Engineer: The target is the immunity protein Imm6 from Clostridium, possibly a single domain of it: MIIKLDGICENGKAAVALIMSEITLNSIEQHNTEYKFCRDAIDMCWEWLEGGNVNKYEICSLIANDNKCLADITSNTEDDKLGNKYGTIMISVSYVAWQAYNKENNYHYPQYLEIIDDEYLVELIKDLIEIDKFITEEI

The starting minibinder is: MSKKKTKLDAIEKIAELSIEILAAKEKGDEEEKEKLYKEFDEILKDDDDEDSPSEVVEVARKTLKRLRKVLKIQ

Structure prediction before any mutation:
């Protein structure tokens, strides 16, 4: 498989990140405590991408805030397999937040978005493939 | 065991097709876009026997729906 993002517009790249998060979320059982938060986070990102009334600060709050956020969910999950899935969703949401800043020509990113670029989107896709291979253990 | 390998192949194909559809839209190539949607549909139908409505196929259906909505807005 060859992953090439050439010729895809920035909205298209955000859509790719969200598609990866949908695949990841589908592999998490709905009774898991954090499933609804992740579902809601992904839906908010789609709303932003679809032209809805969601701004970049609201997307950023999904990643990091003082109450509930993907960074805490990811770091507090002790099961490596599940934690990696939450981490993948967090990276996808981070990429969307980064694109939301760029769309407004606002390059004063929160510190946790400063490392985001298109190479992270390529890595997200690769990590999804690796996570699924790891999940399918030798049975 | 072959089900798990087929699931991994489907995930990779979903990613590739999504990228190609978005690239075709950007080029304004409506014919290529429709061809790629049909390939997407073929993946969904290949596993349509009673023992294999996989989680991946359901994600692909939702993804295709979202993708069409995003492309219509864009």
């Amino acid at each position: 498989m060859i992953i090439k993002l050439d010729g895809i517009c920035e909205n298209g790249k955000a859509a790719v990140a969200l598609i990866m998060s949908e695949i990841t979320l589908n592999s998490i059982e709905q009774h898991n405590t954090e499933y609804k938060f992740c579902r809601d986070a992904i839906d908010m990102c789609w709303e932003w991408l679809e032209g809805g009334n969601v701004n970049k600060y609201e997307i950023c709050s999904l990643i990091a805030n003082d109450n509930k956020c993907l960074a805490d969910i990811t770091s507090n999950t002790e099961d490596d397999k599940l934690g990696n899935k939450y981490g993948t969703i967090m990276i996808s949401v981070s990429y969307v937040a980064w694109q939301a800043y760029n769309k407004e020509n606002n390059y004063h990113y929160p510190q946790y978005l400063e490392i985001i670029d298109d190479e992270y989107l390529v890595e997200l896709i690769k990590d999804l493939i690796e996570i699924d291979k790891f999940i399918t253990e030798e049975i | 065991m072959s089900k798990k390998k087929t699931k991994l192949d489907a995930i990779e194909k979903i990613a590739e097709l999504s990228i190609e559809i978005l690239a075709a839209k950007e080029k304004g190539d409506e014919e290529e876009k429709e061809k790629l949607y049909k390939e997407f549909d073929e993946i969904l139908k290949d596993d349509d026997d009673e023992d294999s409505p996989s989680e991946v196929v359901e994600v692909a259906r939702k993804t295709l729906k979202r993708l069409r909505k995003v492309l219509k807005i864009q």

Analyst: All structures and effects on binding here are computed estimates, untested by experiment.

Engineer: The first step is I11->K/L22->F/E26->P/K62->I. In the binder's first helix, I11 touches target I23, L22 touches target I8 and G12, and E26 touches target G7 and C9. Binder K62, in the third helix, has no steady partner. Would this variant lose grip?

Analyst: Yes, its predicted grip loosens, and no reliable bound arrangement emerges. Phenylalanine may crowd the target's surface, and proline can disrupt a helix, but neither can be singled out. The starting design remains the baseline.

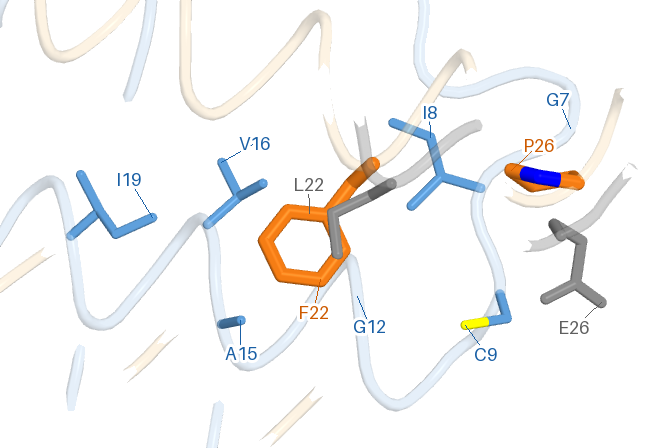
L22->F and E26->P near target G7, I8, C9 and G12, with old side chains gray, new ones orange and target residues blue. Each close-up shows one of several predicted models, with close polar atoms joined by dashes; some don't hold up in repeat predictions, and the text doesn't count them.

Engineer: Next is I11->L/I19->K/L22->Q/I73->E. Besides those contacts at 11 and 22, binder I19 rests on target V16 and binder I73 on target E50. Would it bind weaker or stronger than the baseline?

Analyst: Weaker, the predictions say, again without a convincing placement. Two nonpolar contacts turn polar and an acid arrives near target E50, any of which could contribute. The baseline stays.

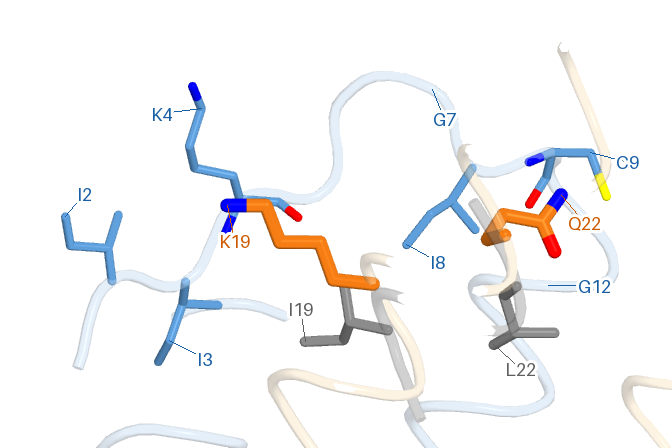
I19->K and L22->Q near target K4, I8 and G12, with the variant overlaid on the earlier design's pose.

Engineer: Rate E16->V/E26->V/V59->Y/R66->V, which changes E26 along with three other contacts. Binder E16 touches target M1, and binder V59 touches target N26. Binder R66 lies on target W46 and forms salt bridges with D43 and E50, close to the positive R39.

Analyst: Harmful, by prediction, so it is dropped. The complex is too uncertain to read contacts from. Valine cannot make arginine's salt bridges and is a poor helix former, though the cause may lie with any of the mutations.

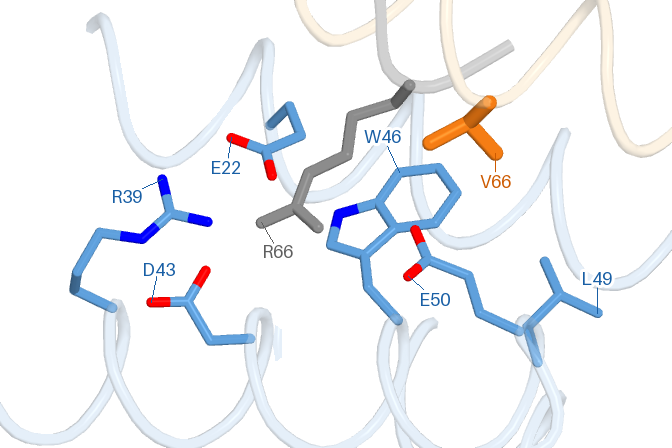
R66->V with target R39, D43, W46 and E50.

Engineer: How does I73->R compare with the baseline in affinity? That isoleucine, at the end of the binder's third helix, leans on target E50.

Analyst: It matches the baseline closely in the predictions and is not kept. Despite the opposite charges, arginine finds no lasting partner, while other contacts come and go. A nearby acid evidently does not guarantee a salt bridge.

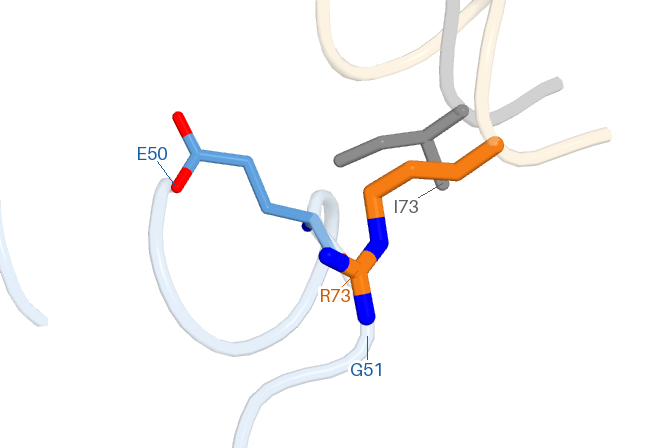
I73->R beside target E50 and G51.

Engineer: Take M1->F/L8->N/K69->H/Q74->A. Binder M1 has no regular contact, L8 touches target T136, K69 forms a salt bridge with target E50, and Q74 touches target N11. Would the grip loosen?

Analyst: No, the modelled grip stays about the same, as does the baseline. Binder F1 remains free, N8 grazes target D132, and A74 brushes target C9 and N11. H69 still touches target E50 without the salt bridge, suggesting that bridge is dispensable, unless the other changes compensate.

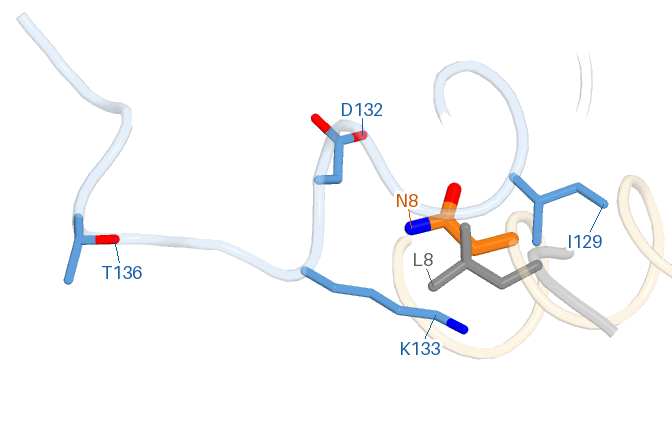
L8->N near target I129, D132 and T136.

Engineer: What about L8->K alone, replacing the leucine against target T136? Weaker or stronger?

Analyst: Stronger, according to the predictions, and it becomes the baseline. The lysine only skims target I129. Binder L67 gains contact with target I19, while binder V70 loses target L49. Positive charge may suit the nearby target acids E130 and D132, but no salt bridge appears, so the contacts leave the gain largely unexplained.

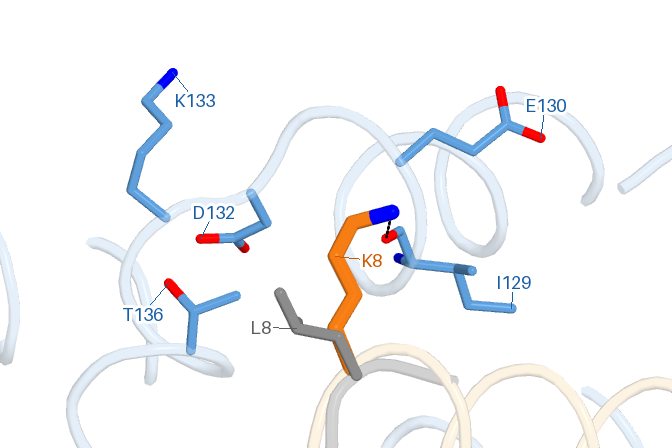
L8->K among target I129, E130, D132 and T136.

Engineer: Rate I11->E, at the binder isoleucine that meets target I23.

Analyst: Neutral, by prediction, so the baseline holds. Glutamate keeps that contact and adds a hydrogen bond to target N26, and binder E12 gains a salt bridge to target K133. The cost of bringing a charge against a nonpolar residue may offset these additions.

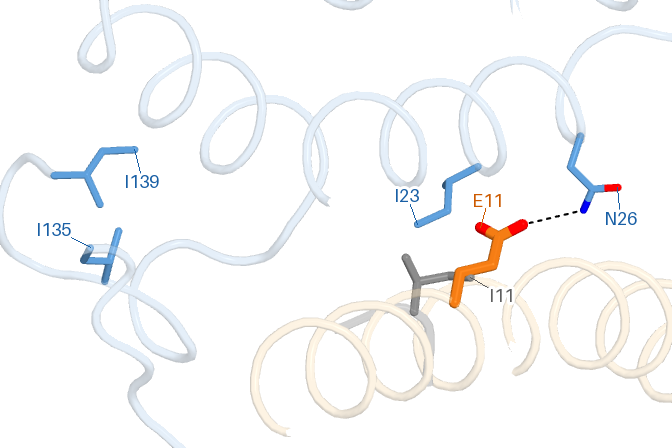
I11->E beside target I23 and N26.

Engineer: How does K5->Q/E26->Q/R66->H/I73->L compare? Binder K5 has no stable partner, E26 touches target G7 and C9, and I73 touches target E50. Binder R66 lies on target W46 near R39, now bridging to E22, D43 and E50.

Analyst: It outperforms the baseline in predicted affinity, and all four mutations carry forward. Binder Q5 stays free, Q26 keeps target G7, and L73 keeps target E50. H66 retains target W46 and hydrogen-bonds to E50, while binder K69 loses its salt bridge. Histidine may preserve useful packing while easing repulsion from target R39, but its share of the gain is unknown.

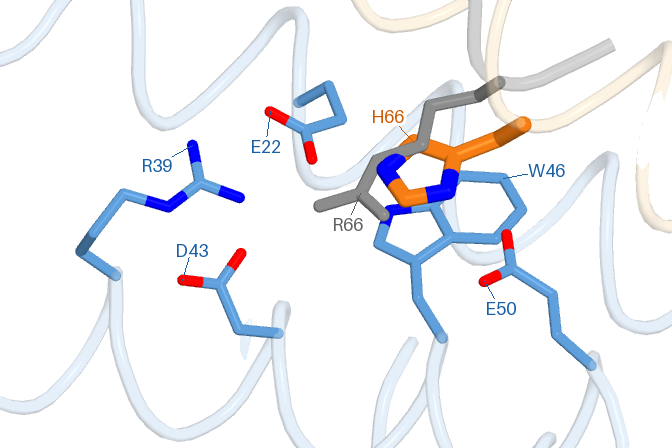
R66->H with target E22, R39, D43, W46 and E50.

Engineer: Binder I19 now nestles against target I8 and V16. Would I19->A lose grip?

Analyst: Yes, the predicted grip loosens greatly, and the binder no longer has a dependable placement. Alanine is probably too short to fill the space against those nonpolar side chains. Isoleucine stays.

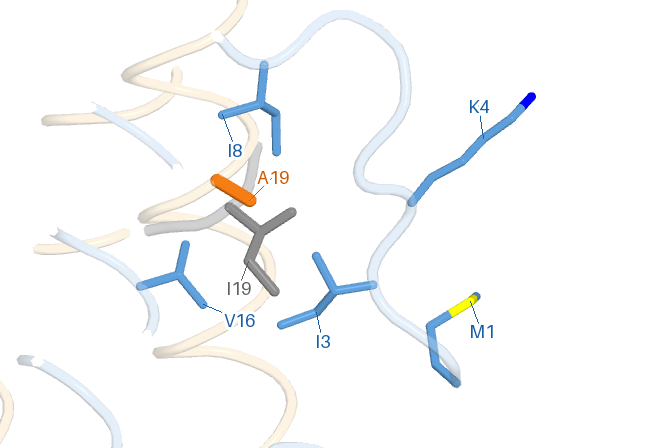
I19->A near target I8 and V16.

Engineer: Binder K62 sits near target R39, a like charge. Would K62->R bind weaker or stronger?

Analyst: Much stronger in the predictions, making it the new baseline. Arginine packs against target E22 and R39 and forms salt bridges with E22 and D43. Its longer reach and broad charged tip probably engage acids that lysine does not, outweighing the continued repulsion from target R39.

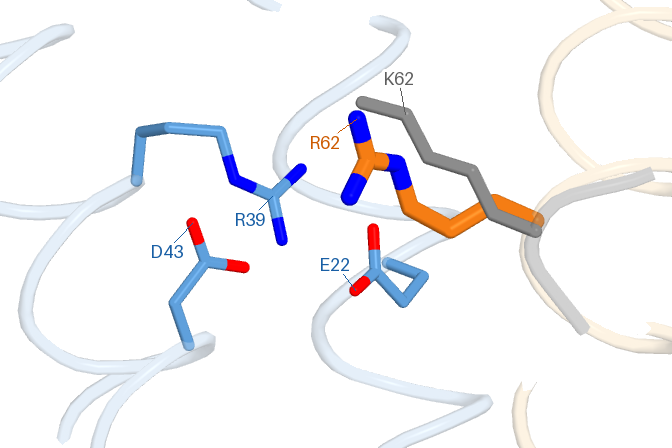
K62->R among target E22, R39 and D43.

Engineer: Rate I19->Y, another replacement for the isoleucine on target I8 and V16.

Analyst: Very harmful, by prediction, and it is discarded. Tyrosine touches target K4 and I8 and hydrogen-bonds to the K4 backbone, but leaves V16. Binder E55 also loses its backbone hydrogen bond with target N26. Taken with alanine, this suggests the site needs a nonpolar side chain of about isoleucine's size and shape.

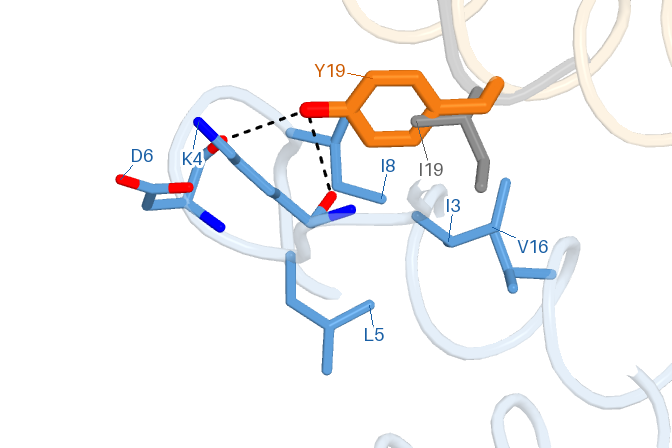
I19->Y near target K4, I8 and V16.

Engineer: How does A15->V compare? This alanine in the binder's first helix touches target I129.

Analyst: It beats the baseline in modelled affinity and is adopted. Valine keeps target I129 and also reaches M1 and M20. Its two extra methyl groups plausibly fill nonpolar space that alanine leaves empty.

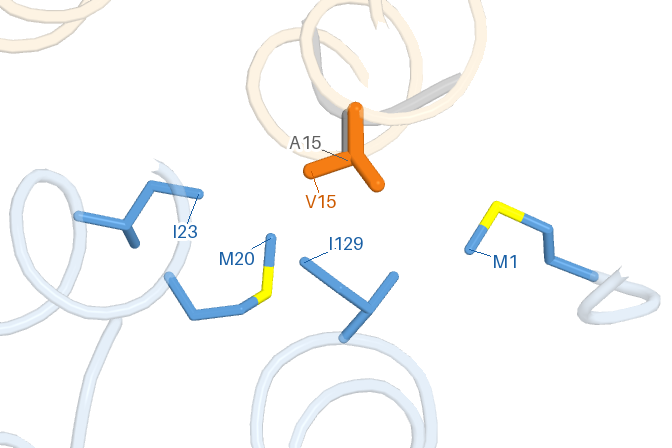
A15->V with target M1, M20 and I129.

Engineer: Binder D9, also in the first helix, makes no consistent target contact. Would D9->L loosen the grip?

Analyst: No, the expected grip is about the same, and the baseline is unchanged. Leucine makes no steady contact either, so its nonpolar surface seems to have nothing to work with.

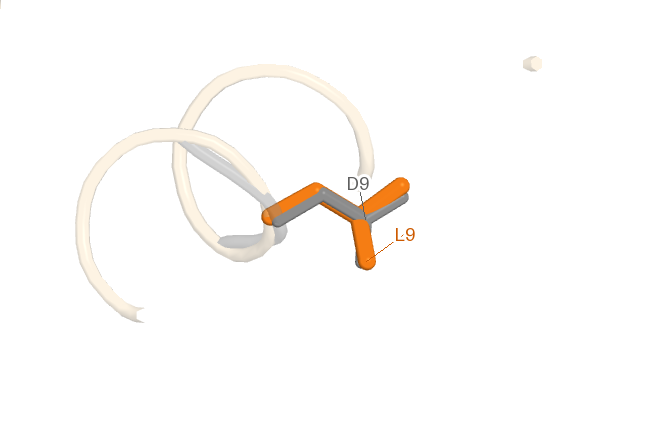
D9->L, with no target residue close enough to draw.

Engineer: Binder T63, in the third helix, rests on target I19. Is T63->I weaker or stronger?

Analyst: Probably neither; the predictions are roughly equal, and it is not taken up. Isoleucine keeps the same partner. Binder K8 and I11 pick up target F134, while binder R62 loses its bridge to target D43, so small gains and losses may cancel.

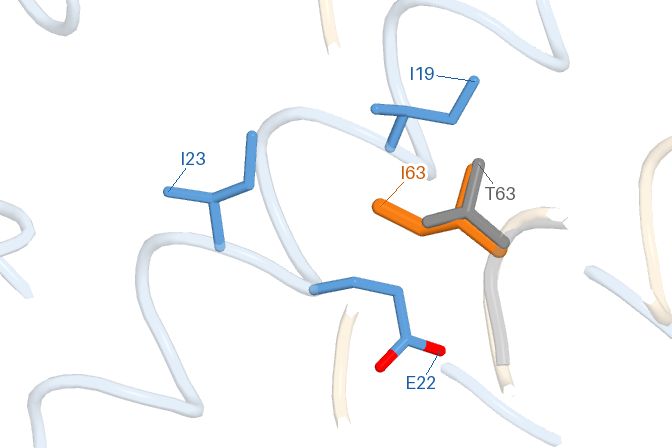
T63->I beside target I19, E22 and I23.

Engineer: Rate R62->M. The baseline arginine pairs with target E22 and D43, next to R39.

Analyst: The prediction is that it is very harmful, so arginine remains. Methionine touches target E22 but forms no salt bridges, and binder V70 trades target W46 for A15. Length alone appears insufficient, and since lysine also fares much worse, both charge and its geometry probably matter.

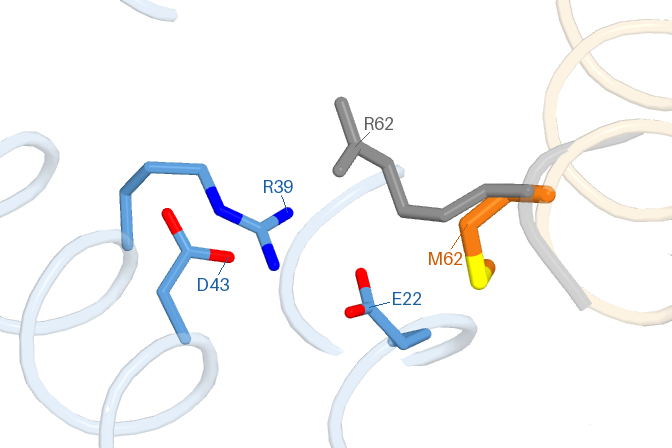
R62->M with target E22, R39 and D43.

Engineer: How does R62->V/T63->A/L73->F/Q74->K compare? Along with that arginine, it changes binder T63 on target I19, L73 on target E50, and Q74 on target C9.

Analyst: It falls short of the baseline in predicted affinity and is set aside. Binder V62 touches target E22, A63 and F73 keep their partners, and K74 only brushes target N11. Binder V70 again leaves target W46. Losing the salt bridges would fit the methionine result, although the other mutations may contribute.

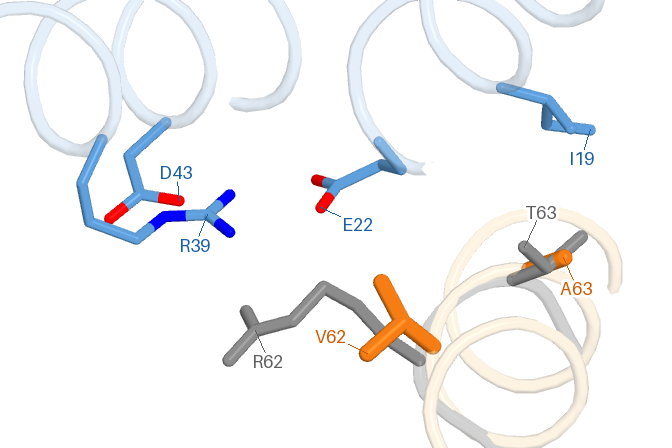
R62->V and T63->A near target I19, E22, R39 and D43.

Engineer: Consider D9->L/I11->E/E12->I/T63->I. Binder D9 is free, I11 touches target I23, E12 touches target I129, and T63 touches target I19. Would it lose grip?

Analyst: No, the predicted grip tightens, and all four enter the baseline. Binder L9 stays free, E11 keeps target I23, I12 covers target L128 and I129, and I63 touches target I19 and E22. Binder K8 and V15 also reach target L128.

Better nonpolar packing there is a plausible reason. The other three mutations are each neutral alone, which makes E12->I a candidate, but it is never isolated and the combination may matter.

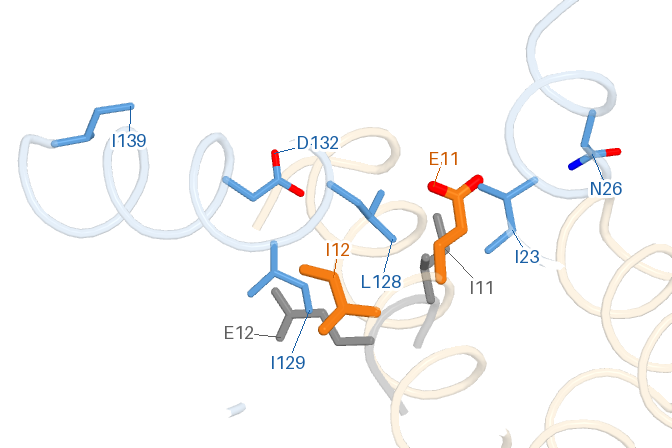
I11->E and E12->I near target I23, N26, L128 and I129.

Engineer: Binder V57, in the third helix, has no lasting target partner. Would V57->A bind weaker or stronger?

Analyst: About equally, by prediction, so valine stays. Alanine also makes no steady contact. Binder I19 picks up target I8, without an evident benefit.

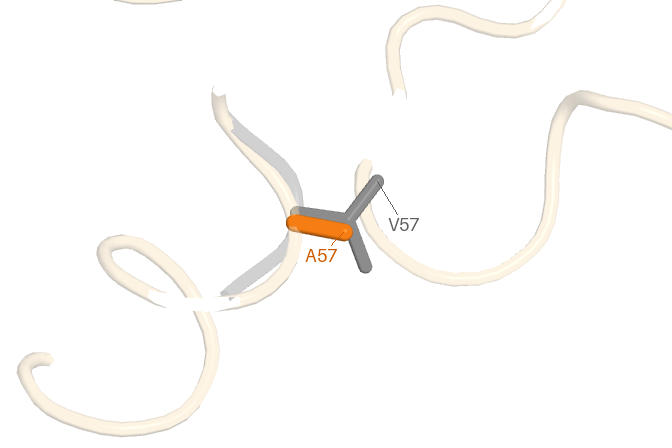
V57->A, with no target residue near enough to show.

Engineer: Which design is best overall?

Analyst: The one from the D9->L/I11->E/E12->I/T63->I step. It is predicted to bind far better than the start, with a confidently modelled interface: MSKKQTKKLAEIKIVELSIEILAAKQKGDEEEKEKLYKEFDEILKDDDDEDSPSEVVEVARRILKHLRKVLKLQ

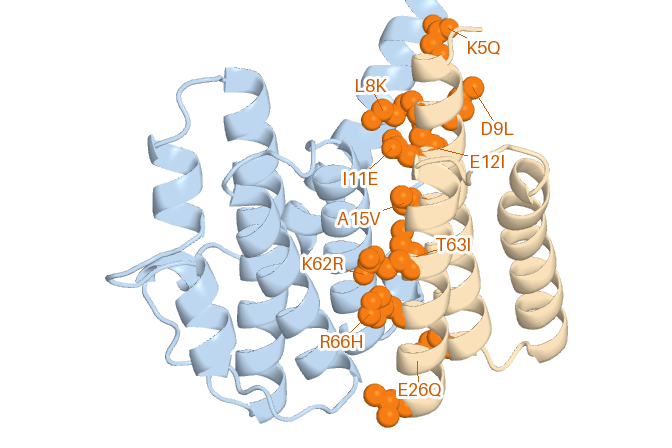
The whole final complex, with the target pale blue, the binder pale orange and side chains that differ from the start as orange spheres.

Engineer: What does this target want from a binder?

Analyst: The predictions favor two contacting helices, the first supplying fitted nonpolar side chains. The clearest cases are binder I19 against target V16 and binder V15 near target M20 and L128. Binder I12 on target L128 and I129, and binder L22 on target I8 and G12, follow that pattern, though neither is examined alone. Lysine is preferred to leucine at binder position 8, and position 11 accepts isoleucine or glutamate.

On the third helix, they favor arginine at 62, reaching target E22 and, less consistently, D43. Binder H66 on target W46 and E50, binder I63 and L67 on target I19, and binder V70 on target W46 and L49 extend the contact, with their separate benefits less certain.

They argue against shrinking binder I19 or giving it a bulky ring, and against replacing R62 with lysine or a nonpolar residue. Adding a charge at 73, or changing the noncontacting positions 9 and 57, brings no predicted gain by itself.